Q: What is the target?

A: It is a 3-hydroxymyristoyl/3-hydroxydecanoyl-(acyl carrier protein) dehydratase from Mesonia, or possibly one domain of it. Everything said here about binding comes from computed structures, not measurements.

Q: The target sequence is: MKKDTLINHQLLLQLIPQKDPFVMVSELYEANENEALTGFSIHSENILNHDDHFSEAGLIEHMAQSVALQDGYLAYQAKETEAKIGYIGAIKTAKFHRLPHIGEKIFTQVSLIQEFMGIKLSKIEVRDEKEKLIASAEIKTAIAPS

The starting design, an 84-residue minibinder, is: MDREEIEKKLRELLEKEDPKGIGDFFDKLMPQKGFGNDVIRLFFILKFIKEFDPSKKEENEKLKEKVIQKVVSAVEEYKKEKNQ

Structure prediction before any mutation:
Amino acid sequence: MKKDTLINHQLLLQLIPQKDPFVMVSELYEANENEALTGFSIHSENILNHDDHFSEAGLIEHMAQSVALQDGYLAYQAKETEAKIGYIGAIKTAKFHRLPHIGEKIFTQVSLIQEFMGIKLSKIEVRDEKEKLIASAEIKTAIAPS
Amino acid sequence: MDREEIEKKLRELLEKEDPKGIGDFFDKLMPQKGFGNDVIRLFFILKFIKEFDPSKKEENEKLKEKVIQKVVSAVEEYKKEKNQ
């Protein structure tokens, strides 16, 4: 079942710091300070594919970009004018149950665990179209003025 | 710089594990702000995954090589568009 997106793809690309060929998130379906739901279609040309599937590194980058997209959207709604650069500070409790194949679409839930002074710890859960868990991680990101 | 020179410099910086050097190098080559940060982040993640699952060392080295080539190609494509 298709979900309605909050923003079109052109705006999405403006809300994250990454540019092609580094973009690893396709859609934003839900976003507030505590949660976000993103989507990503795995194309054959993706730089983090290995053989016929998206790699563990790809999944981690996708998770980080999902957090960045959440942050960018919230800043956009607040009409902030300063671009902010997100950094990965730590990757915790990574689990990979399977790697999605080229052509699959994945859906990613971001949940805020805690935030203090511009450092966020998020739980990220990646699921397939049948809502089966593919991968998860806890990622610390830091946001700094550019 | 031609493609070969860009690749050689990137590989030197990666071998030295010099993220600041990577950032500085790409800041001068690309007007796209943050390109160097994207490169640094990807190789940080590739290193993390290599340490996370050492049983996939060969696969991770092949992926690293693919990423290096894609980064160099992105710079090369930018230069072609700029010169037109």

Where does it sit?

A: The target's site spans a helical stretch including Glu56, Ala57, Ile60 and Glu61, strands carrying Ile88, Ile91, Ala94 and Phe96, and loops around Phe22 and Leu48. The binder faces it mainly with helices 3 and 4. Each mutant is compared with the parent sequence, the best design up to that point.

Q: What happens on changing the binder's phenylalanine 52 to leucine and alanine 74 to asparagine?

A: The pair is predicted to be helpful, and this mutant becomes the parent sequence. In helix 3, Leu52 only grazes the target's Ala94 and Phe96, where the phenylalanine rested. In helix 4, Asn74 trades alanine's contact with target Pro21 for a light brush along Asp20, Pro21 and Phe22. The binder's Phe44 and Phe48 gain contacts with target Ile91 and Ala94, respectively, so a smaller residue 52 may let the helix settle, though neither replacement is tested alone.

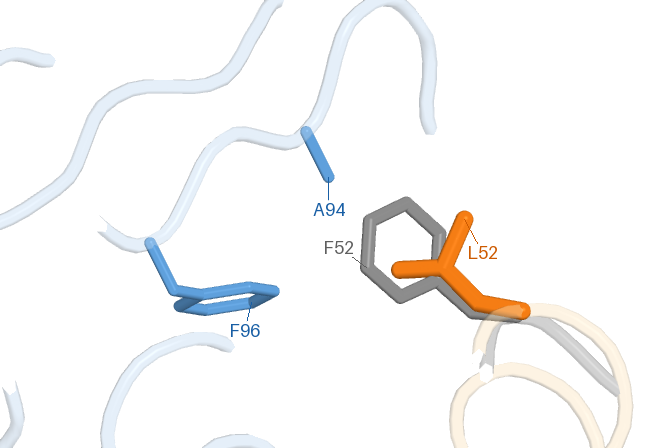
Phenylalanine 52 to leucine beside target Ala94 and Phe96, with the old side chain gray, the new one orange and target residues blue. The close-ups each come from a single predicted structure, whose polar contacts are dashed; a bond that most other predictions lack is treated as absent in the text.

Q: What about aspartate 38 to glutamine, phenylalanine 44 to leucine and leucine 63 to glutamine?

A: These are predicted to be harmful. Gln38 in helix 3 adds the target's Phe22 to its contact with Gln18. Gln63 in helix 4 swaps nonpolar contact with target Leu48 for hydrogen bonds to that residue's backbone and Ser55. Leu44, however, loses target Ile88 and Ile91, and the new polar bonds may not repay the lost hydrophobic contact.

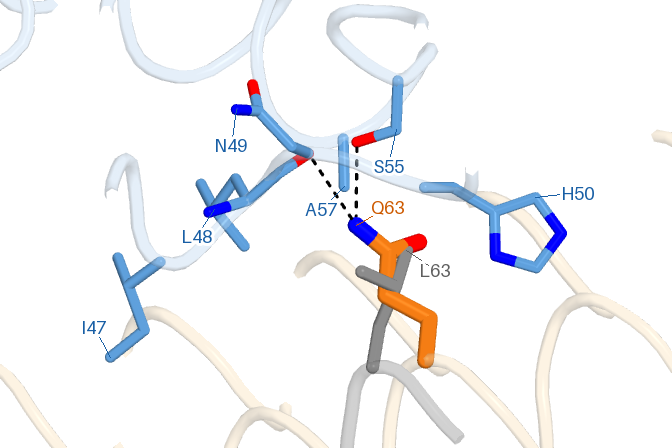
Leucine 63 to glutamine near target Leu48 and Ser55.

Q: And phenylalanine 44 to leucine with isoleucine 45 to threonine?

A: This mutant is also predicted to be harmful. Leu44 again falls short of the target. Its helix 3 neighbor Thr45 keeps the target's Ala57, Ile60 and Glu61, even hydrogen bonding to Glu61, but gives up Ile88. The binder's Arg41 loses Ile88 too, which suggests the cost lies in uncovering that hydrophobic strand residue.

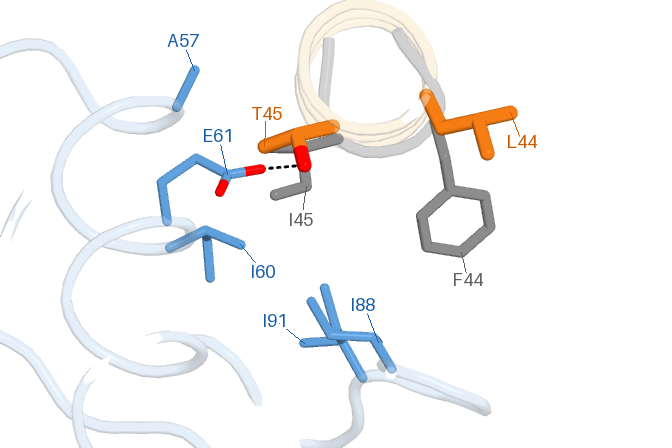
Isoleucine 45 to threonine and phenylalanine 44 to leucine near target Glu61, Ile88 and Ile91.

Q: How do lysine 56 to glycine and leucine 63 to alanine fare?

A: They are predicted to be very harmful, and the binder can no longer be placed reliably. In the parent sequence, the loop residue Lys56 forms a salt bridge with target Glu56, and Leu63 lies against target Leu48. Such small replacements would presumably remove both anchors, but there are no dependable new contacts to confirm it.

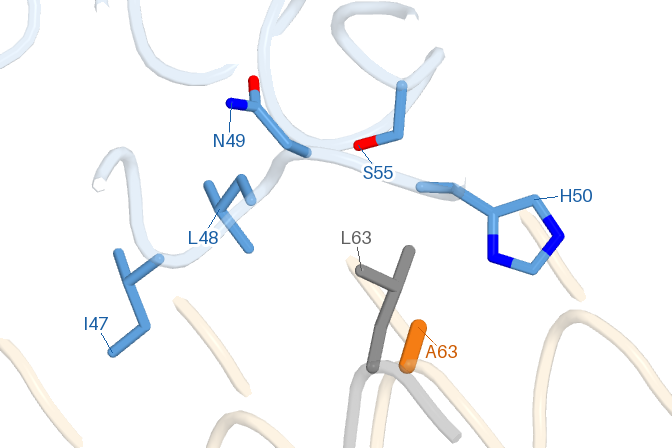
Leucine 63 to alanine near target Ile47, Leu48 and Ser55.

Q: What of arginine 41 to histidine and isoleucine 45 to tyrosine?

A: The pair is predicted to be strongly harmful. Arg41, in helix 3, lies along the target's Gln18 and Ile88 and forms a salt bridge with Glu61, whereas His41 only skims Glu61. Ile45 nestles among target Ala57, Ile60, Glu61 and Ile88, while Tyr45 just brushes Ala57. The ring may be too bulky for that space.

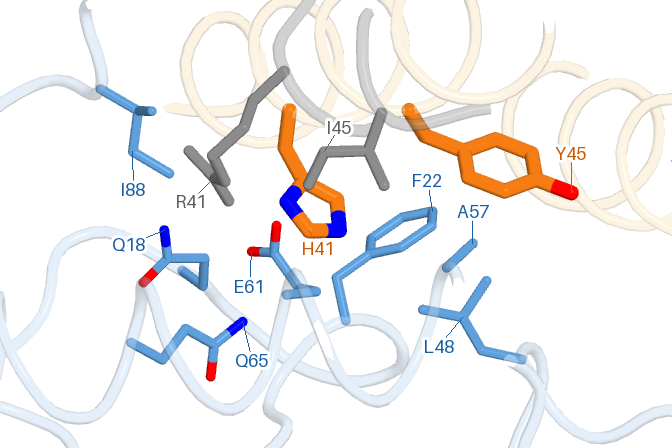
Isoleucine 45 to tyrosine and arginine 41 to histidine near target Ala57, Glu61 and Ile88.

Q: And glutamine 32 to tryptophan with isoleucine 49 to methionine?

A: Together they are predicted to be very harmful. Trp32, in a loop, rests on the target's Lys19 and Phe22, where glutamine only grazed Lys19. Met49 in helix 3 keeps isoleucine's partners, target Glu56, Ala57 and Phe96. The binder's Phe44 and Phe48 lose target Ile91 and Ala94, respectively, but the contacts do not fully explain so large a drop.

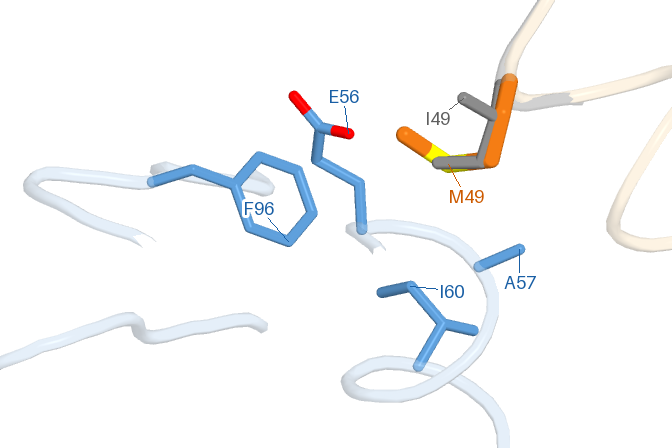
Isoleucine 49 to methionine beside target Glu56, Ala57 and Phe96.

Q: What comes of aspartate 38 to tyrosine and lysine 56 to asparagine?

A: They are predicted to be harmful. Tyr38 keeps the target's Gln18 and adds Phe22, including a hydrogen bond to its backbone. Asn56 offers target Glu56 a neutral hydrogen bond in place of the salt bridge, and the binder's Arg41 loses some contact with target Gln18 and Glu61. Those losses may outweigh the tyrosine's gains.

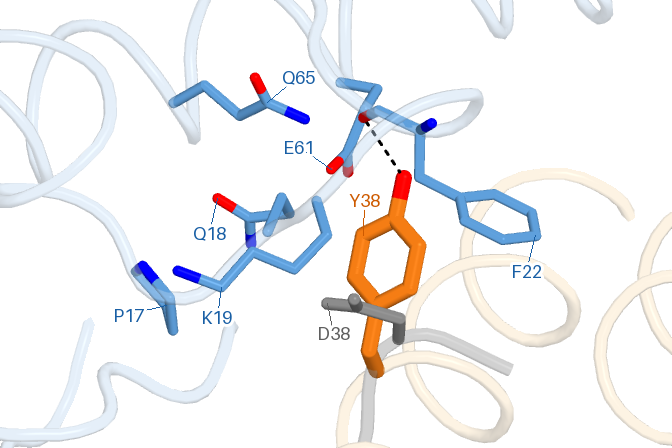
Aspartate 38 to tyrosine near target Gln18 and Phe22.

Q: How about lysine 56 to phenylalanine and glutamate 59 to glutamine?

A: Here the replacements are predicted to be severely harmful. Gln59 in helix 4 stays against the target's His50 and turns a like-charge approach to Glu56 into a hydrogen bond. Phe56 still touches target Glu56 but cannot balance its charge. Every mutant lacking Lys56 fares worse, which points to the salt bridge, although each carries another replacement.

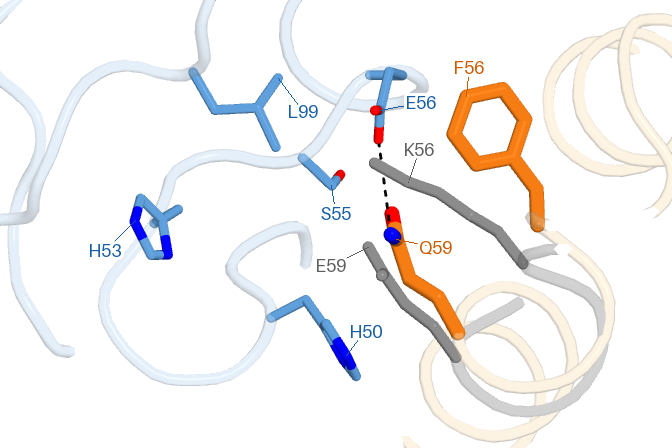
Glutamate 59 to glutamine and lysine 56 to phenylalanine near target His50 and Glu56.

Q: What about isoleucine 45 to phenylalanine, phenylalanine 48 to methionine and isoleucine 49 to valine?

A: This helix 3 combination is predicted to be very harmful. Phe45 keeps isoleucine's partners, but Met48 shifts from the target's Ile91 and Ala94 to Ile88 and Ile91, and the shorter Val49 retains only Ala57, losing Glu56 and Phe96. The binder's Arg41 and Leu42 also lose contact around target Glu61. Staying hydrophobic seems insufficient when the shapes change.

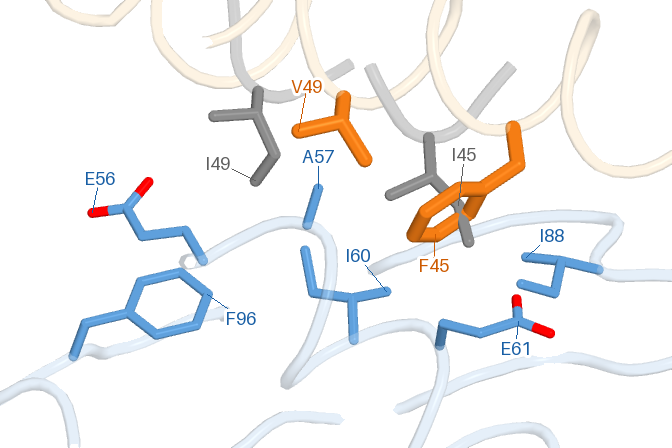
Isoleucine 45 to phenylalanine and isoleucine 49 to valine near target Ala57, Ile60 and Phe96.

Q: And isoleucine 45 to valine with leucine 52 to valine?

A: The two are predicted to be harmful. Val45 holds the target's Ala57 and Ile60 but no longer reaches Glu61 or Ile88. Val52 loses even leucine's light touch on target Ala94 and Phe96. Each is a carbon shorter, probably leaving gaps.

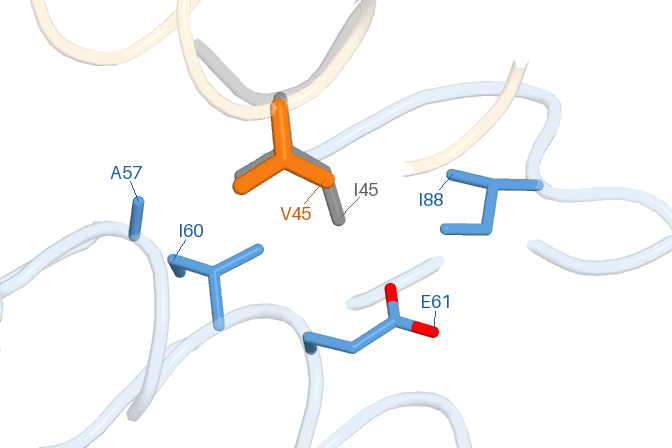
Isoleucine 45 to valine among target Ala57, Ile60, Glu61 and Ile88.

Q: What do asparagine 60 to leucine and glutamate 77 to aspartate do?

A: They are predicted to be harmless, with essentially no change, and the parent sequence stays. Neither helix 4 position has a lasting contact with the target before or after, which likely explains the tolerance.

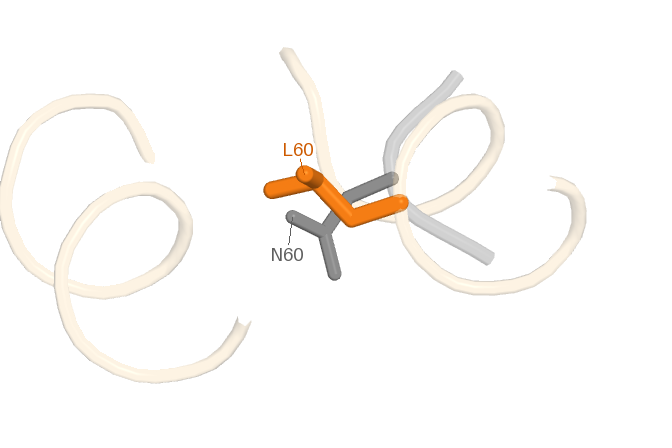
Asparagine 60 to leucine, with no target residue close enough to draw.

Q: How about aspartate 38 to methionine, isoleucine 45 to proline and isoleucine 49 to arginine?

A: The set is predicted to be strongly harmful. Met38 adds the target's Phe22, but Pro45 loses Glu61 and Ile88 and, lacking a backbone NH, may distort the helix. Arg49 forms a salt bridge with target Glu56 while abandoning Ala57 and Phe96, probably a poor trade in that nonpolar patch.

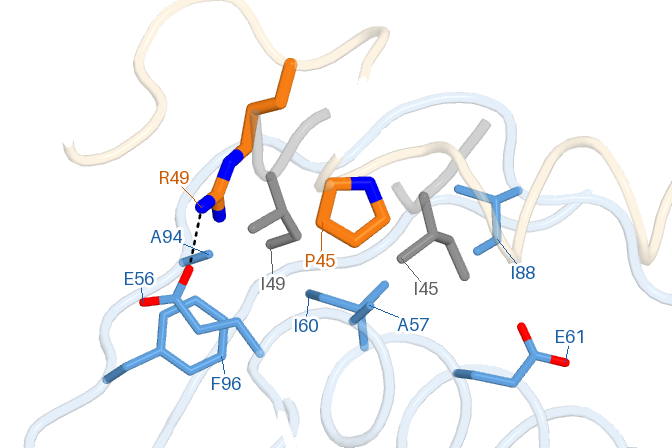
Isoleucine 45 to proline and isoleucine 49 to arginine near target Glu56, Ala57 and Phe96.

Q: And phenylalanine 48 to tyrosine with lysine 66 to glutamate?

A: This mutant is predicted to be harmless but no real gain, so it is not kept. Tyr48 preserves the ring's contact with the target's Ile91 and Ala94. In helix 4, Lys66 hydrogen bonds to the backbone of target Ile47 and Asn49, whereas Glu66 bonds to His50. That loop appears to accept different polar partners.

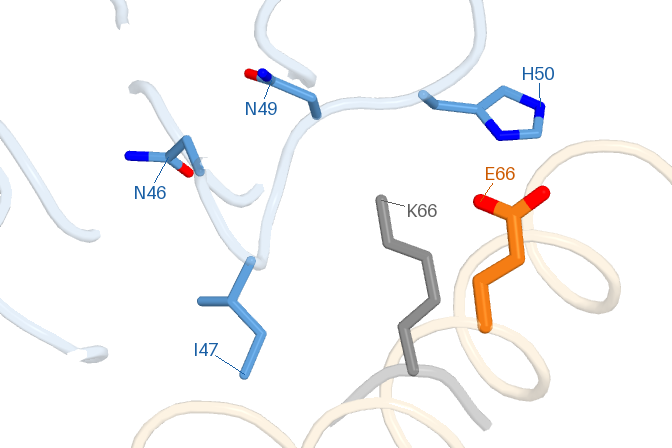
Lysine 66 to glutamate near target Ile47, Asn49 and His50.

Q: What follows from arginine 41 to lysine, phenylalanine 44 to glycine and isoleucine 45 to glutamine?

A: These are predicted to be very harmful. Lys41 keeps the charge but only skims the target's Gln18 and Glu61, and Gly44 has no side chain to offer Ile88 or Ile91. Gln45 touches target Ala57 and hydrogen bonds to Glu61 but loses Ile60 and Ile88. Much of the hydrophobic center goes at once, which probably explains the drop.

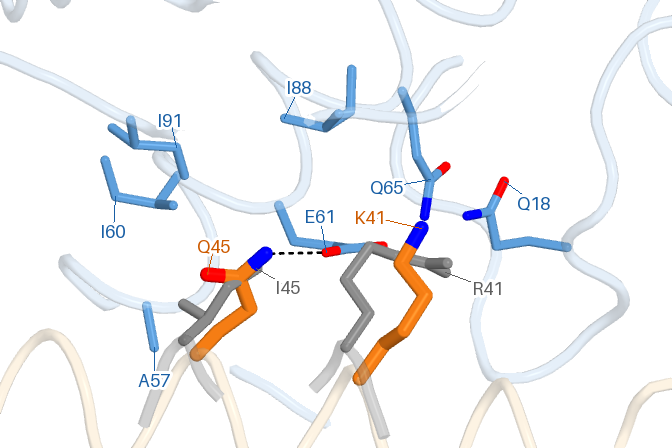
Isoleucine 45 to glutamine and arginine 41 to lysine near target Gln18, Ala57 and Glu61.

Q: What about leucine 42 to proline, isoleucine 49 to valine and asparagine 74 to alanine?

A: The combination is predicted to be harmful. Pro42 keeps the target's Phe22, loses Glu61 and may strain helix 3. Val49 again fails to reach target Phe96, and Ala74 brushes only Pro21. The individual costs cannot be separated.

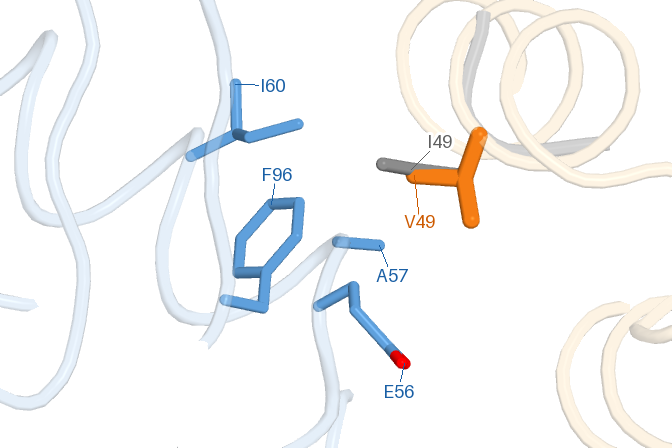
Isoleucine 49 to valine beside target Glu56, Ala57 and Phe96.

Q: And lysine 33 to serine, phenylalanine 35 to leucine and arginine 41 to glutamine?

A: These are predicted to be helpful, and the mutant becomes the parent sequence. Loop position 33 has no lasting target contact either way, and Leu35 in helix 3 keeps the target's Phe22. Gln41 gives up Gln18 and the salt bridge, but hydrogen bonds to both target Glu61 and the backbone of Ile88, while still resting against Ile88. Linking the target's helix and strand this way may be the gain, though no mutant isolates it.

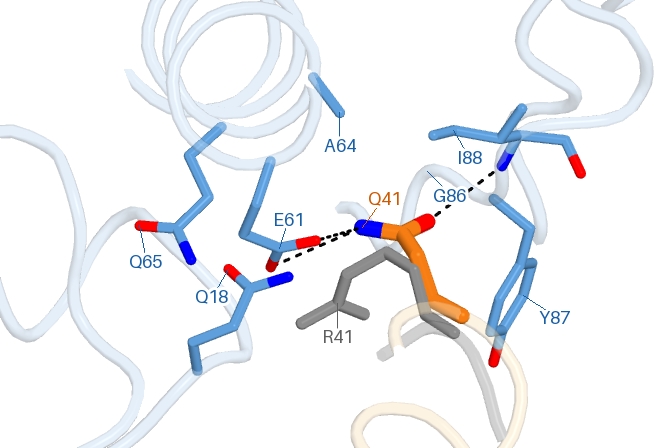
Arginine 41 to glutamine near target Glu61 and Ile88.

Q: Which design is best overall?

A: That mutant, which carries Ser33, Leu35, Gln41, Leu52 and Asn74. It is predicted to be far better than the start, with a confidently modelled interface.

Its sequence is: MDREEIEKKLRELLEKEDPKGIGDFFDKLMPQSGLGNDVIQLFFILKFIKELDPSKKEENEKLKEKVIQKVVSNVEEYKKEKNQ

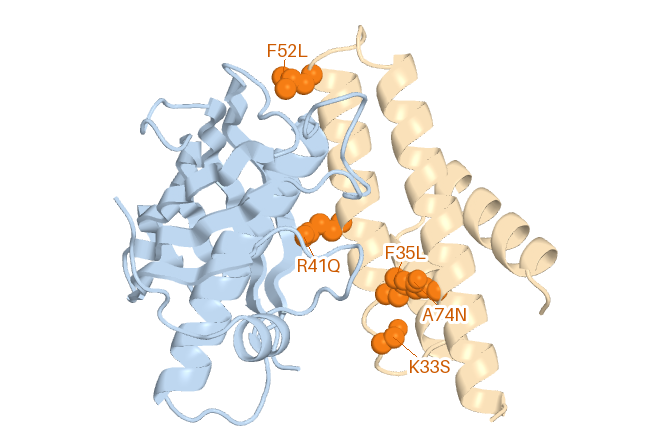
The whole final complex, with the target pale blue, the binder pale orange and side chains that differ from the start as orange spheres.

Q: What does this target want from a binder?

A: The predictions favor a closely fitted hydrophobic face on helix 3. Binder Ile45 sits among the target's Ala57, Ile60, Glu61 and Ile88, and binder Ile49 reaches target Phe96. Aromatic rings at 44 and 48 cover the target's strands, with tyrosine tolerated at 48. Leucine suits 35 and 42 by target Phe22, 52 by Phe96, and 63 by Leu48.

Around that face, they favor Gln41 linking target Glu61 to the Ile88 backbone, Lys56 paired with target Glu56, and a hydrogen-bonding side chain at 66. Since the replacements come in groups, these preferences are inferences. The predictions argue against shrinking 44 or 63, changing the size or polarity of 45 or 49, removing the positive charge at 56, and putting proline into helix 3.